# Nanobody design against a Flavobacteriaceae biotin/lipoyl-binding protein

The target is a biotin/lipoyl-binding protein from Flavobacteriaceae.

Target sequence: MEKKGTTSTQTETKLEKGKTQSIFLPTTGNQRGFILTKWYVKPGDIVKSGDVICEIENKKITMEFETFYSGKIVNTCRLNQKLTNGTEIVKIVGI

Starting nanobody, numbered sequentially along the chain: QVQLQESGGGLVQPGGSLRLSCIASGRIFRNYDMGWFRQVPGKERTFVSGITVGGRITYYVNSVKGRFTISRDRAKNTVYLQMNSLKPEDTAVYYCAALKTLTTAEYWGQGTQVTVSS

Folding the sequences together gives this model.
Amino acid sequence: MEKKGTTSTQTETKLEKGKTQSIFLPTTGNQRGFILTKWYVKPGDIVKSGDVICEIENKKITMEFETFYSGKIVNTCRLNQKLTNGTEIVKIVGI
Amino acid sequence: QVQLQESGGGLVQPGGSLRLSCIASGRIFRNYDMGWFRQVPGKERTFVSGITVGGRITYYVNSVKGRFTISRDRAKNTVYLQMNSLKPEDTAVYYCAALKTLTTAEYWGQGTQVTVSS
Repeated sequence: MEKKGTTSTQTETKLEKGKTQSIFLPTTGNQRGFILTKWYVKPGDIVKSGDVICEIENKKITMEFETFYSGKIVNTCRLNQKLTNGTEIVKIVGI
Repeated sequence: QVQLQESGGGLVQPGGSLRLSCIASGRIFRNYDMGWFRQVPGKERTFVSGITVGGRITYYVNSVKGRFTISRDRAKNTVYLQMNSLKPEDTAVYYCAALKTLTTAEYWGQGTQVTVSS
């Protein structure tokens, strides 16, 4: 499944080679009980800005996350991990 | 001053598709997550879908996941809701909204009717 949120009409966001960026669970307001339910990527994969990387859900809603940055996946939280606000979901390194 | 304008509602058969559009003022579009709610007569408005201001997170009430897709066009300050595989229970007035929290709204559009009839 491929879905793009960015295009060639904008400068692709790039990390400097060797620099890392973490993606965190955003503030969810009064929604709780989020679990990571699906990975589209794994450590070692190369991703581009706009790629959908995972799904996170609770009893009411499902979130789909795209990466803002292009780079290599170096760390992920586990499938079925229970998440709280500010949990690091994935780390990406610039190539 | 709030400027949200929905369009694209209509009558469609079960299994059909519709695409809703919502044009927002640039100030709202740049500063708020955007979303869609729906309302059946006699009931509260309920959350359907949202998209973050940066567009990197989309979220859906679980009953529409896989059938509805929210998206945005920055050049047009427009949010879309593509509704596929429509069911009679999707019949409602659909409202575009500027979100205050993940599932609550601060500003509302006027609504557009979607009717899915057998």

All structures and outcomes here are computed predictions rather than measurements.

## Design 1: T to I at position 58

Relative to the starting nanobody, our initial reference, T to I at position 58 leaves the predicted association about the same. This CDR2 residue hydrogen bonds to target E64 backbone to backbone, which either amino acid can do. The pose shifts, and binder K65 trades its salt bridge with target E64 for one with target E57.

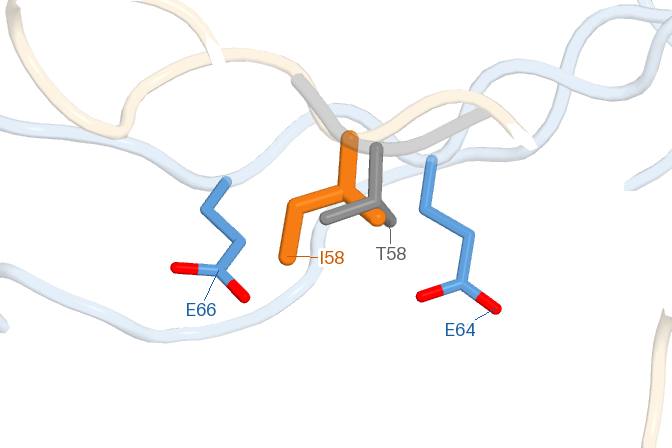
T to I at position 58, with the old side chain gray, the new one orange, and target E64 and E66 blue. Dashes in these pictures mark polar contacts in a single prediction; the text goes by what most predictions agree on, which may be fewer bonds.

## Design 2: G to S at position 55, T to N at 103

Following G to S at position 55 and T to N at 103, the modelled complex is about equally stable. Binder position 55 only grazes target E66 either way. In CDR3, N103 loses most of the threonine's contact with target Q31, while a shifted pose brings binder Y59 and L102 against target I61, perhaps compensating.

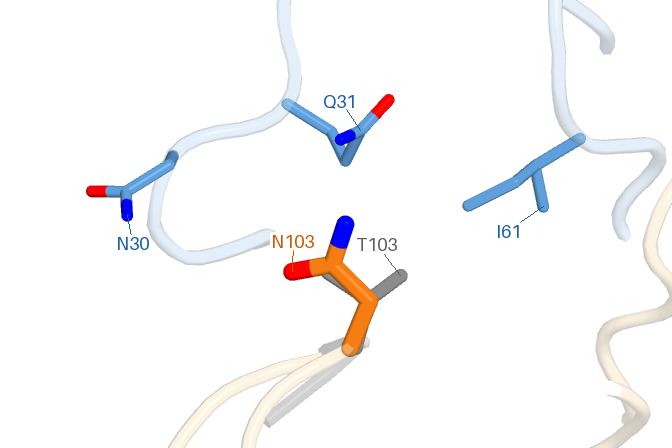
T to N at position 103, with target N30, Q31 and I61.

## Design 3: I to K at position 57

Changing I to K at position 57 greatly reduces predicted binding relative to the reference. The isoleucine, in CDR2, rests on a hydrophobic patch formed by target P26, M63 and F65. With lysine, the binder cannot be placed reliably, plausibly because burying a charge there is costly.

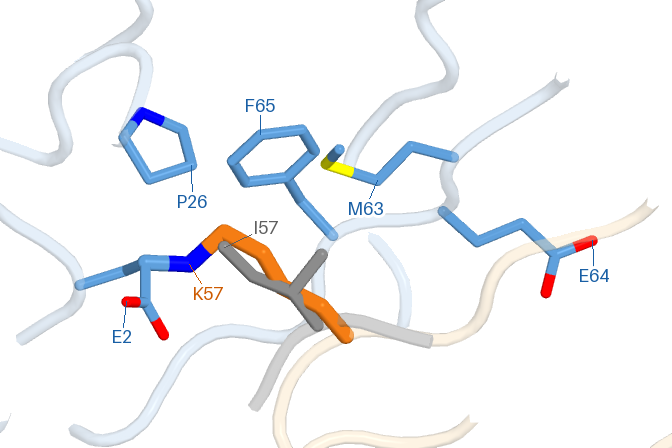
I to K at position 57, with target P26, M63 and F65.

## Design 4: I to R at position 57, L to I at 102, T to S at 103

Together, I to R at position 57, L to I at 102 and T to S at 103 are predicted to reduce affinity. In a shifted pose, binder R57 still lies on the hydrophobic patch, I102 loses target M63, and S103 swaps contact with target Q31 for a hydrogen bond to target N30. Charge on the patch is again a likely cause, though it is not isolated here.

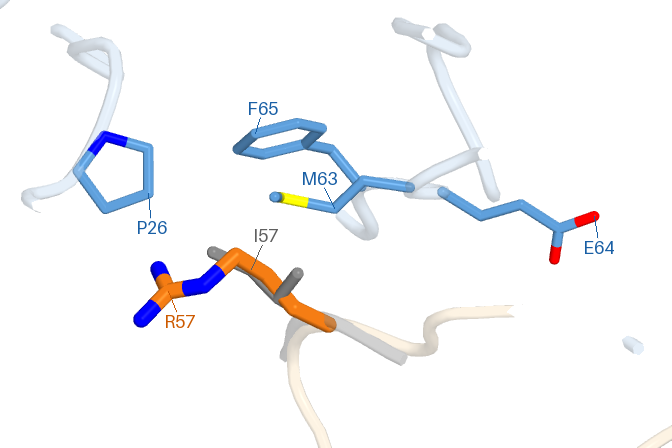
I to R at position 57, with target P26, M63 and F65.

## Design 5: Y to F at position 59, L to M at 102, T to S at 103

Relative to the reference, Y to F at position 59, L to M at 102 and T to S at 103 hardly alter the computed association. The pose moves, and binder F59 meets target I61 as well as M63. Binder M102 exchanges target M63 for I61, and S103 has no lasting contact, so gains and losses may cancel.

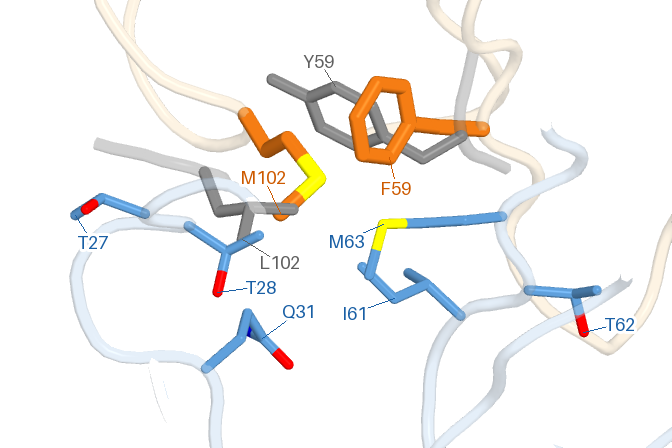
L to M at position 102 and Y to F at 59, with target T28, Q31, I61 and M63.

## Design 6: R to K at position 56

After R to K at position 56, the complex is predicted to be about as stable as before. This CDR2 residue loses its salt bridge and packing with target E66, but keeps their backbone hydrogen bond and still leans on target F68. The salt bridge therefore seems dispensable.

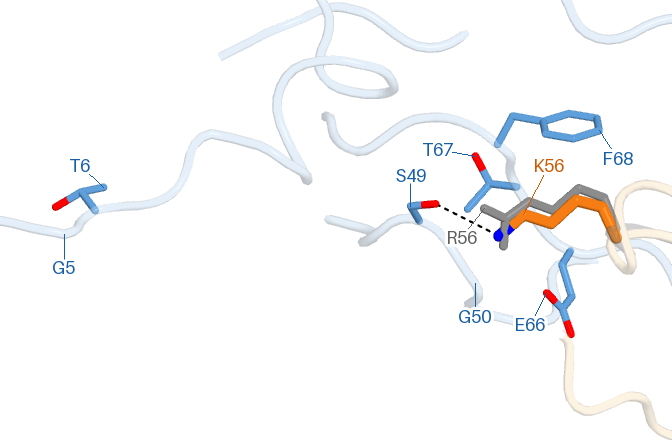
R to K at position 56, with target E66, T67 and F68.

## Design 7: G to L at position 54

Changing G to L at position 54 does essentially nothing to predicted binding. Neither residue makes lasting contact with the target from this part of CDR2, so the added hydrophobic bulk appears to go unused.

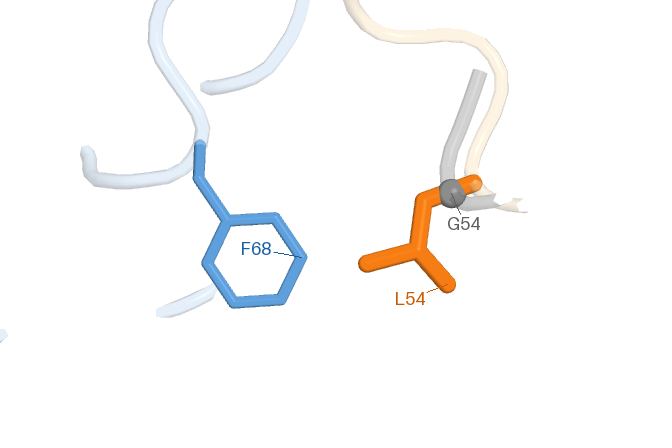
G to L at position 54, with target F68.

## Design 8: L to I at position 102, T to N at 103

Compared with the reference, L to I at position 102 with T to N at 103 is predicted to preserve affinity. Binder I102 keeps target T28 but loses Q31 and M63, while binder N103 only brushes target Q31. New contact between binder Y59 and target I61 may offset the looser CDR3.

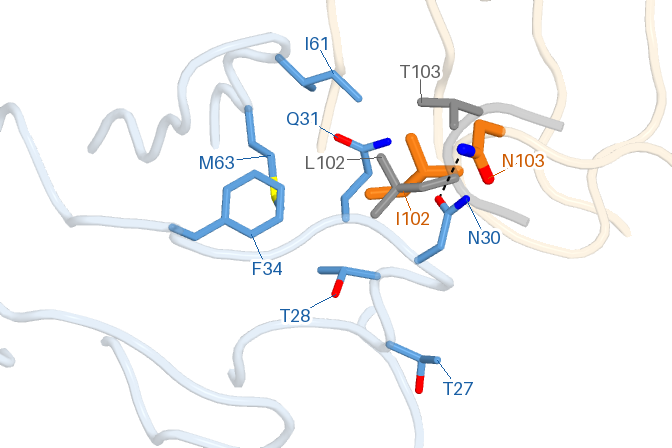
L to I at position 102 and T to N at 103, with target T28, Q31, I61 and M63.

## Design 9: I to V at position 57, T to V at 103

I to V at position 57 and T to V at 103 leave the modelled association much as it is. Binder V57 retains target F65 but no longer reaches P26 or M63, and binder V103 touches target I61 in addition to Q31. A smaller nonpolar residue at 57 seems tolerated, at least in this pairing.

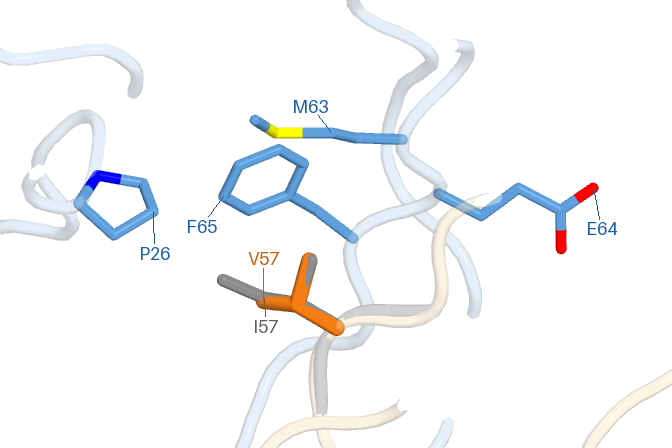
I to V at position 57, with target P26, M63 and F65.

## Design 10: R to S at position 30, G to D at 54, E to D at 106

Following R to S at position 30, G to D at 54 and E to D at 106, the predicted complex is about equally stable. Binder positions 30 (CDR1) and 106 (CDR3) have no persistent target contact before or after, and D54 merely skims target F68. The starting nanobody remains the reference.

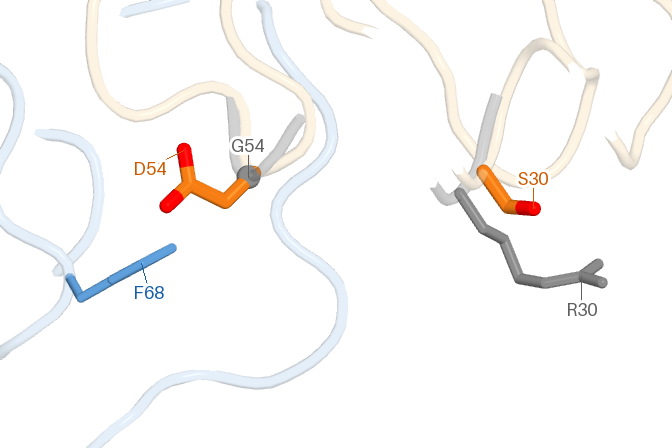
G to D at position 54 and R to S at 30, with target F68.

## Design 11: T to S at position 58, L to M at 102, T to D at 103

Combining T to S at position 58, L to M at 102 and T to D at 103 improves predicted binding, and this design becomes the reference. Binder S58 keeps the backbone bond to target E64. Binder M102 retains the leucine's contacts with target T28, Q31 and M63 and adds F34 and I61, while binder D103 now hydrogen bonds to target Q31. A closer CDR3 fit may explain the gain, but no single change can take the credit, and M102 brings no net benefit alongside the other changes of design 5.

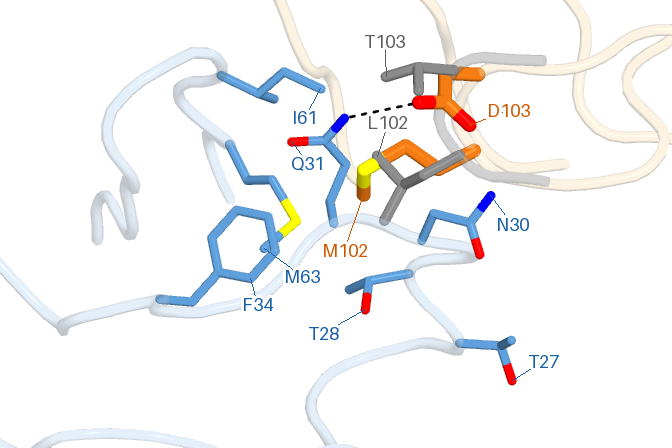
L to M at position 102 and T to D at 103, with target T28, Q31, F34, I61 and M63.

## Design 12: Y to N at position 32

Compared with the new reference, Y to N at position 32 is expected to preserve affinity, and it is not kept. Neither side chain steadily engages the target from this CDR1 position.

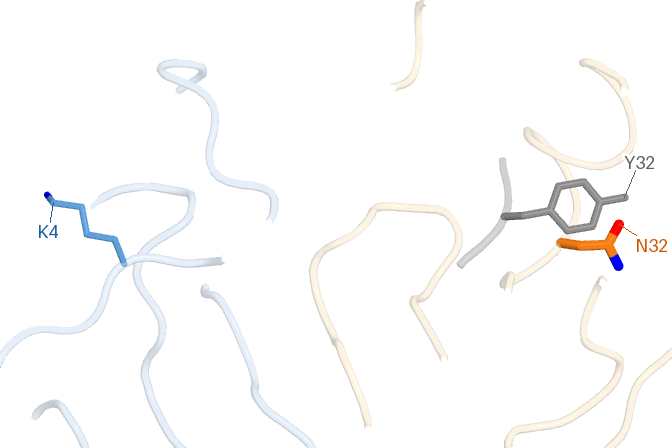
Y to N at position 32, with target K4.

## Design 13: G to A at position 54, R to Y at 56

G to A at position 54 and R to Y at 56 strengthen the predicted association, and both join the reference. Binder A54 makes no lasting contact. Binder Y56 keeps the backbone bond to target E66 and lies against target T67 as well as E66 and F68. The broad aromatic ring may suit this surface, although it is not tested alone.

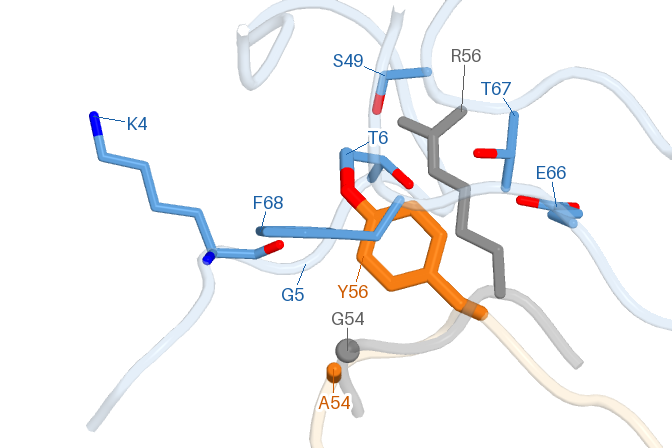
R to Y at position 56 and G to A at 54, with target S49, E66, T67 and F68.

## Design 14: Y to N at position 59

Following Y to N at position 59, the modelled complex is more stable, and the change is carried forward. The tyrosine in CDR2 rests on target M63, whereas asparagine only grazes target I61, T62 and M63. These contacts do not explain the gain, though a small polar residue may sit more easily beside the target strand.

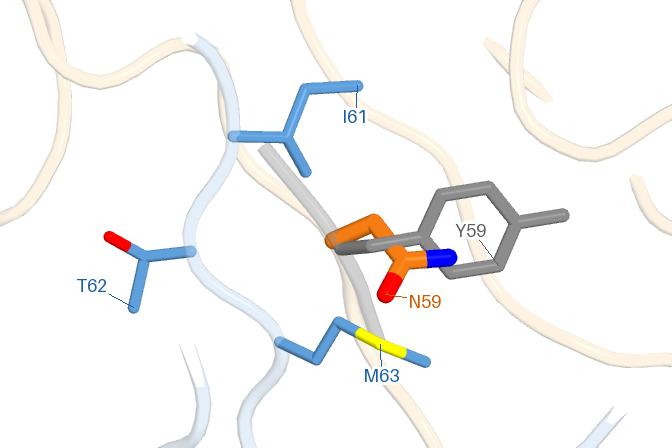
Y to N at position 59, with target I61, T62 and M63.

## Design 15: A to I at position 54, G to A at 55, T to S at 101

Changing A to I at position 54, G to A at 55 and T to S at 101 reduces predicted binding, so the reference stands. Binder I54 and A55 have no steady partner, and S101 in CDR3 keeps little of the threonine's contact with target G29. Binder Y56 also loses target T67 and a hydrogen bond that it makes to target S49 in the reference. Either loop could be responsible.

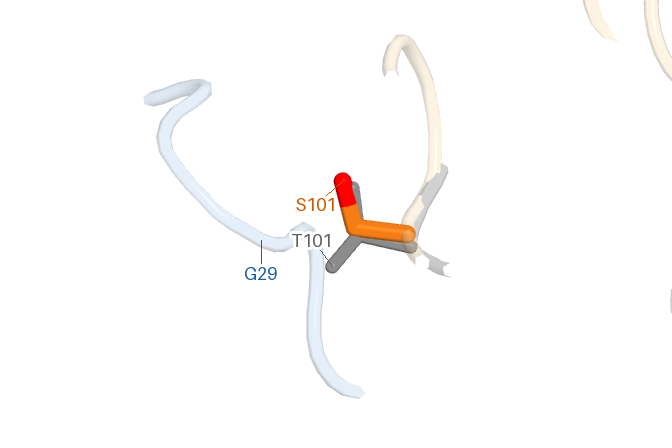
T to S at position 101, with target G29.

## Design 16: S to P at position 58

S to P at position 58 is predicted to reduce affinity sharply compared with the reference. No reliable binding mode emerges. Serine, threonine and isoleucine here all pair with the backbone of target E64. Proline lacks an amide hydrogen and constrains the chain, so it probably disrupts that pairing.

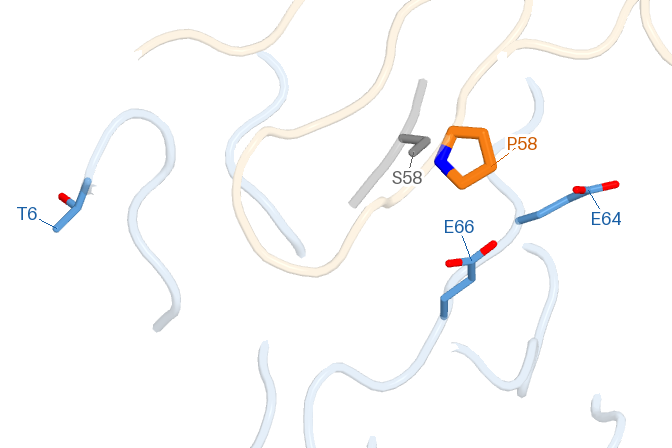
S to P at position 58, with target E64 and E66.

## Design 17: G to A at position 55, Y to K at 56, D to N at 103

Relative to the reference, G to A at position 55, Y to K at 56 and D to N at 103 weaken the computed association. Binder A55 stays marginal, and K56 keeps the hydrogen bonds but gives up packing against target G50, E66 and T67. Binder N103 touches target Q31 and I61 but loses the hydrogen bond to Q31. Any of the changes may contribute.

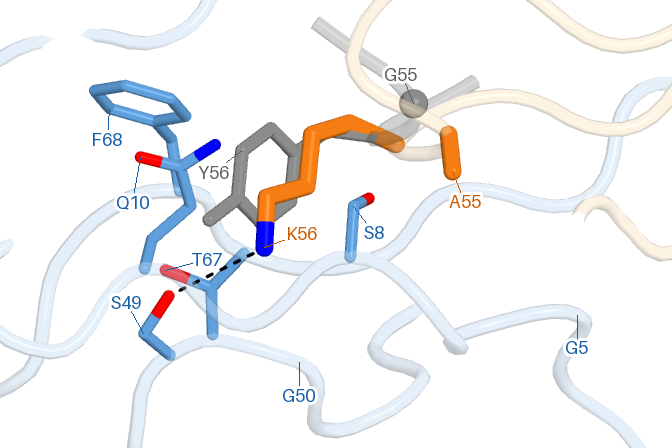
Y to K at position 56 and G to A at 55, with target S49, G50, T67 and F68.

## Design 18: N to M at position 59

After N to M at position 59, the predicted complex is less stable. Methionine restores packing against target M63, but binder Y56 loses its hydrogen bond to target S49, and binder D103 its packing against target Q31. As with tyrosine, a larger residue here may compromise the fit elsewhere.

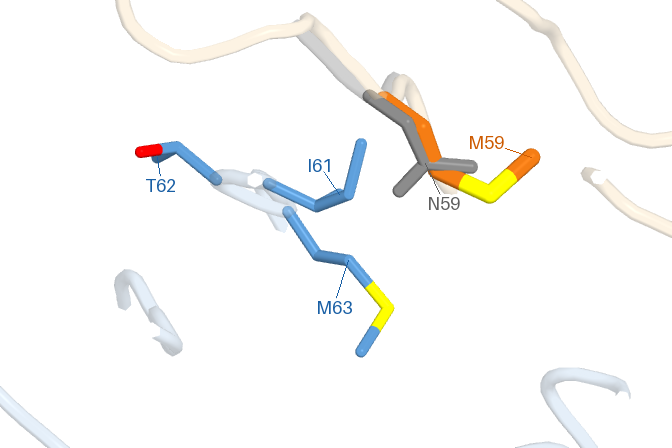
N to M at position 59, with target I61, T62 and M63.

## The final design and what the predictions favor

Design 14 is the best overall and is predicted to bind far better than the start. It carries A54, Y56, S58, N59, M102 and D103.

Final sequence: QVQLQESGGGLVQPGGSLRLSCIASGRIFRNYDMGWFRQVPGKERTFVSGITVAGYISNYVNSVKGRFTISRDRAKNTVYLQMNSLKPEDTAVYYCAALKTMDTAEYWGQGTQVTVSS

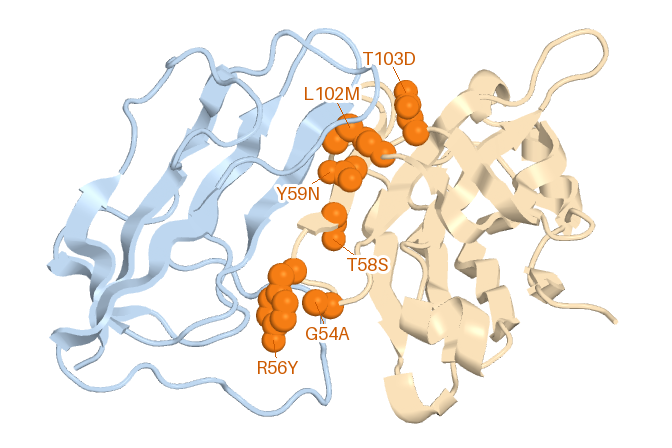
The final complex, with the target pale blue, the binder pale orange, and side chains that differ from the start as orange spheres.

The predictions favor a binder that pairs its backbone with a target strand, through binder positions 56, 58 and 60 against target E66, E64 and T62. Framework residues, never varied here, support this pairing. Binder F47 rests on target I61, binder N62 hydrogen bonds to target N58, K59, K60 and T62, and binder K65 forms salt bridges with target E55 and E64.

Among binder side chains, single changes favor a nonpolar residue at 57 and asparagine over bulkier tyrosine or methionine at 59. Combined changes point, less certainly, to an aromatic tyrosine at 56, threonine at 101, a flexible hydrophobic methionine at 102, and aspartate at 103 to hydrogen bond with target Q31.

The predictions disfavor positive charge at binder position 57 and proline at 58. Alanine at 55 appears only in designs predicted to bind less well, though never as the sole change. The changes tried in CDR1 make little difference.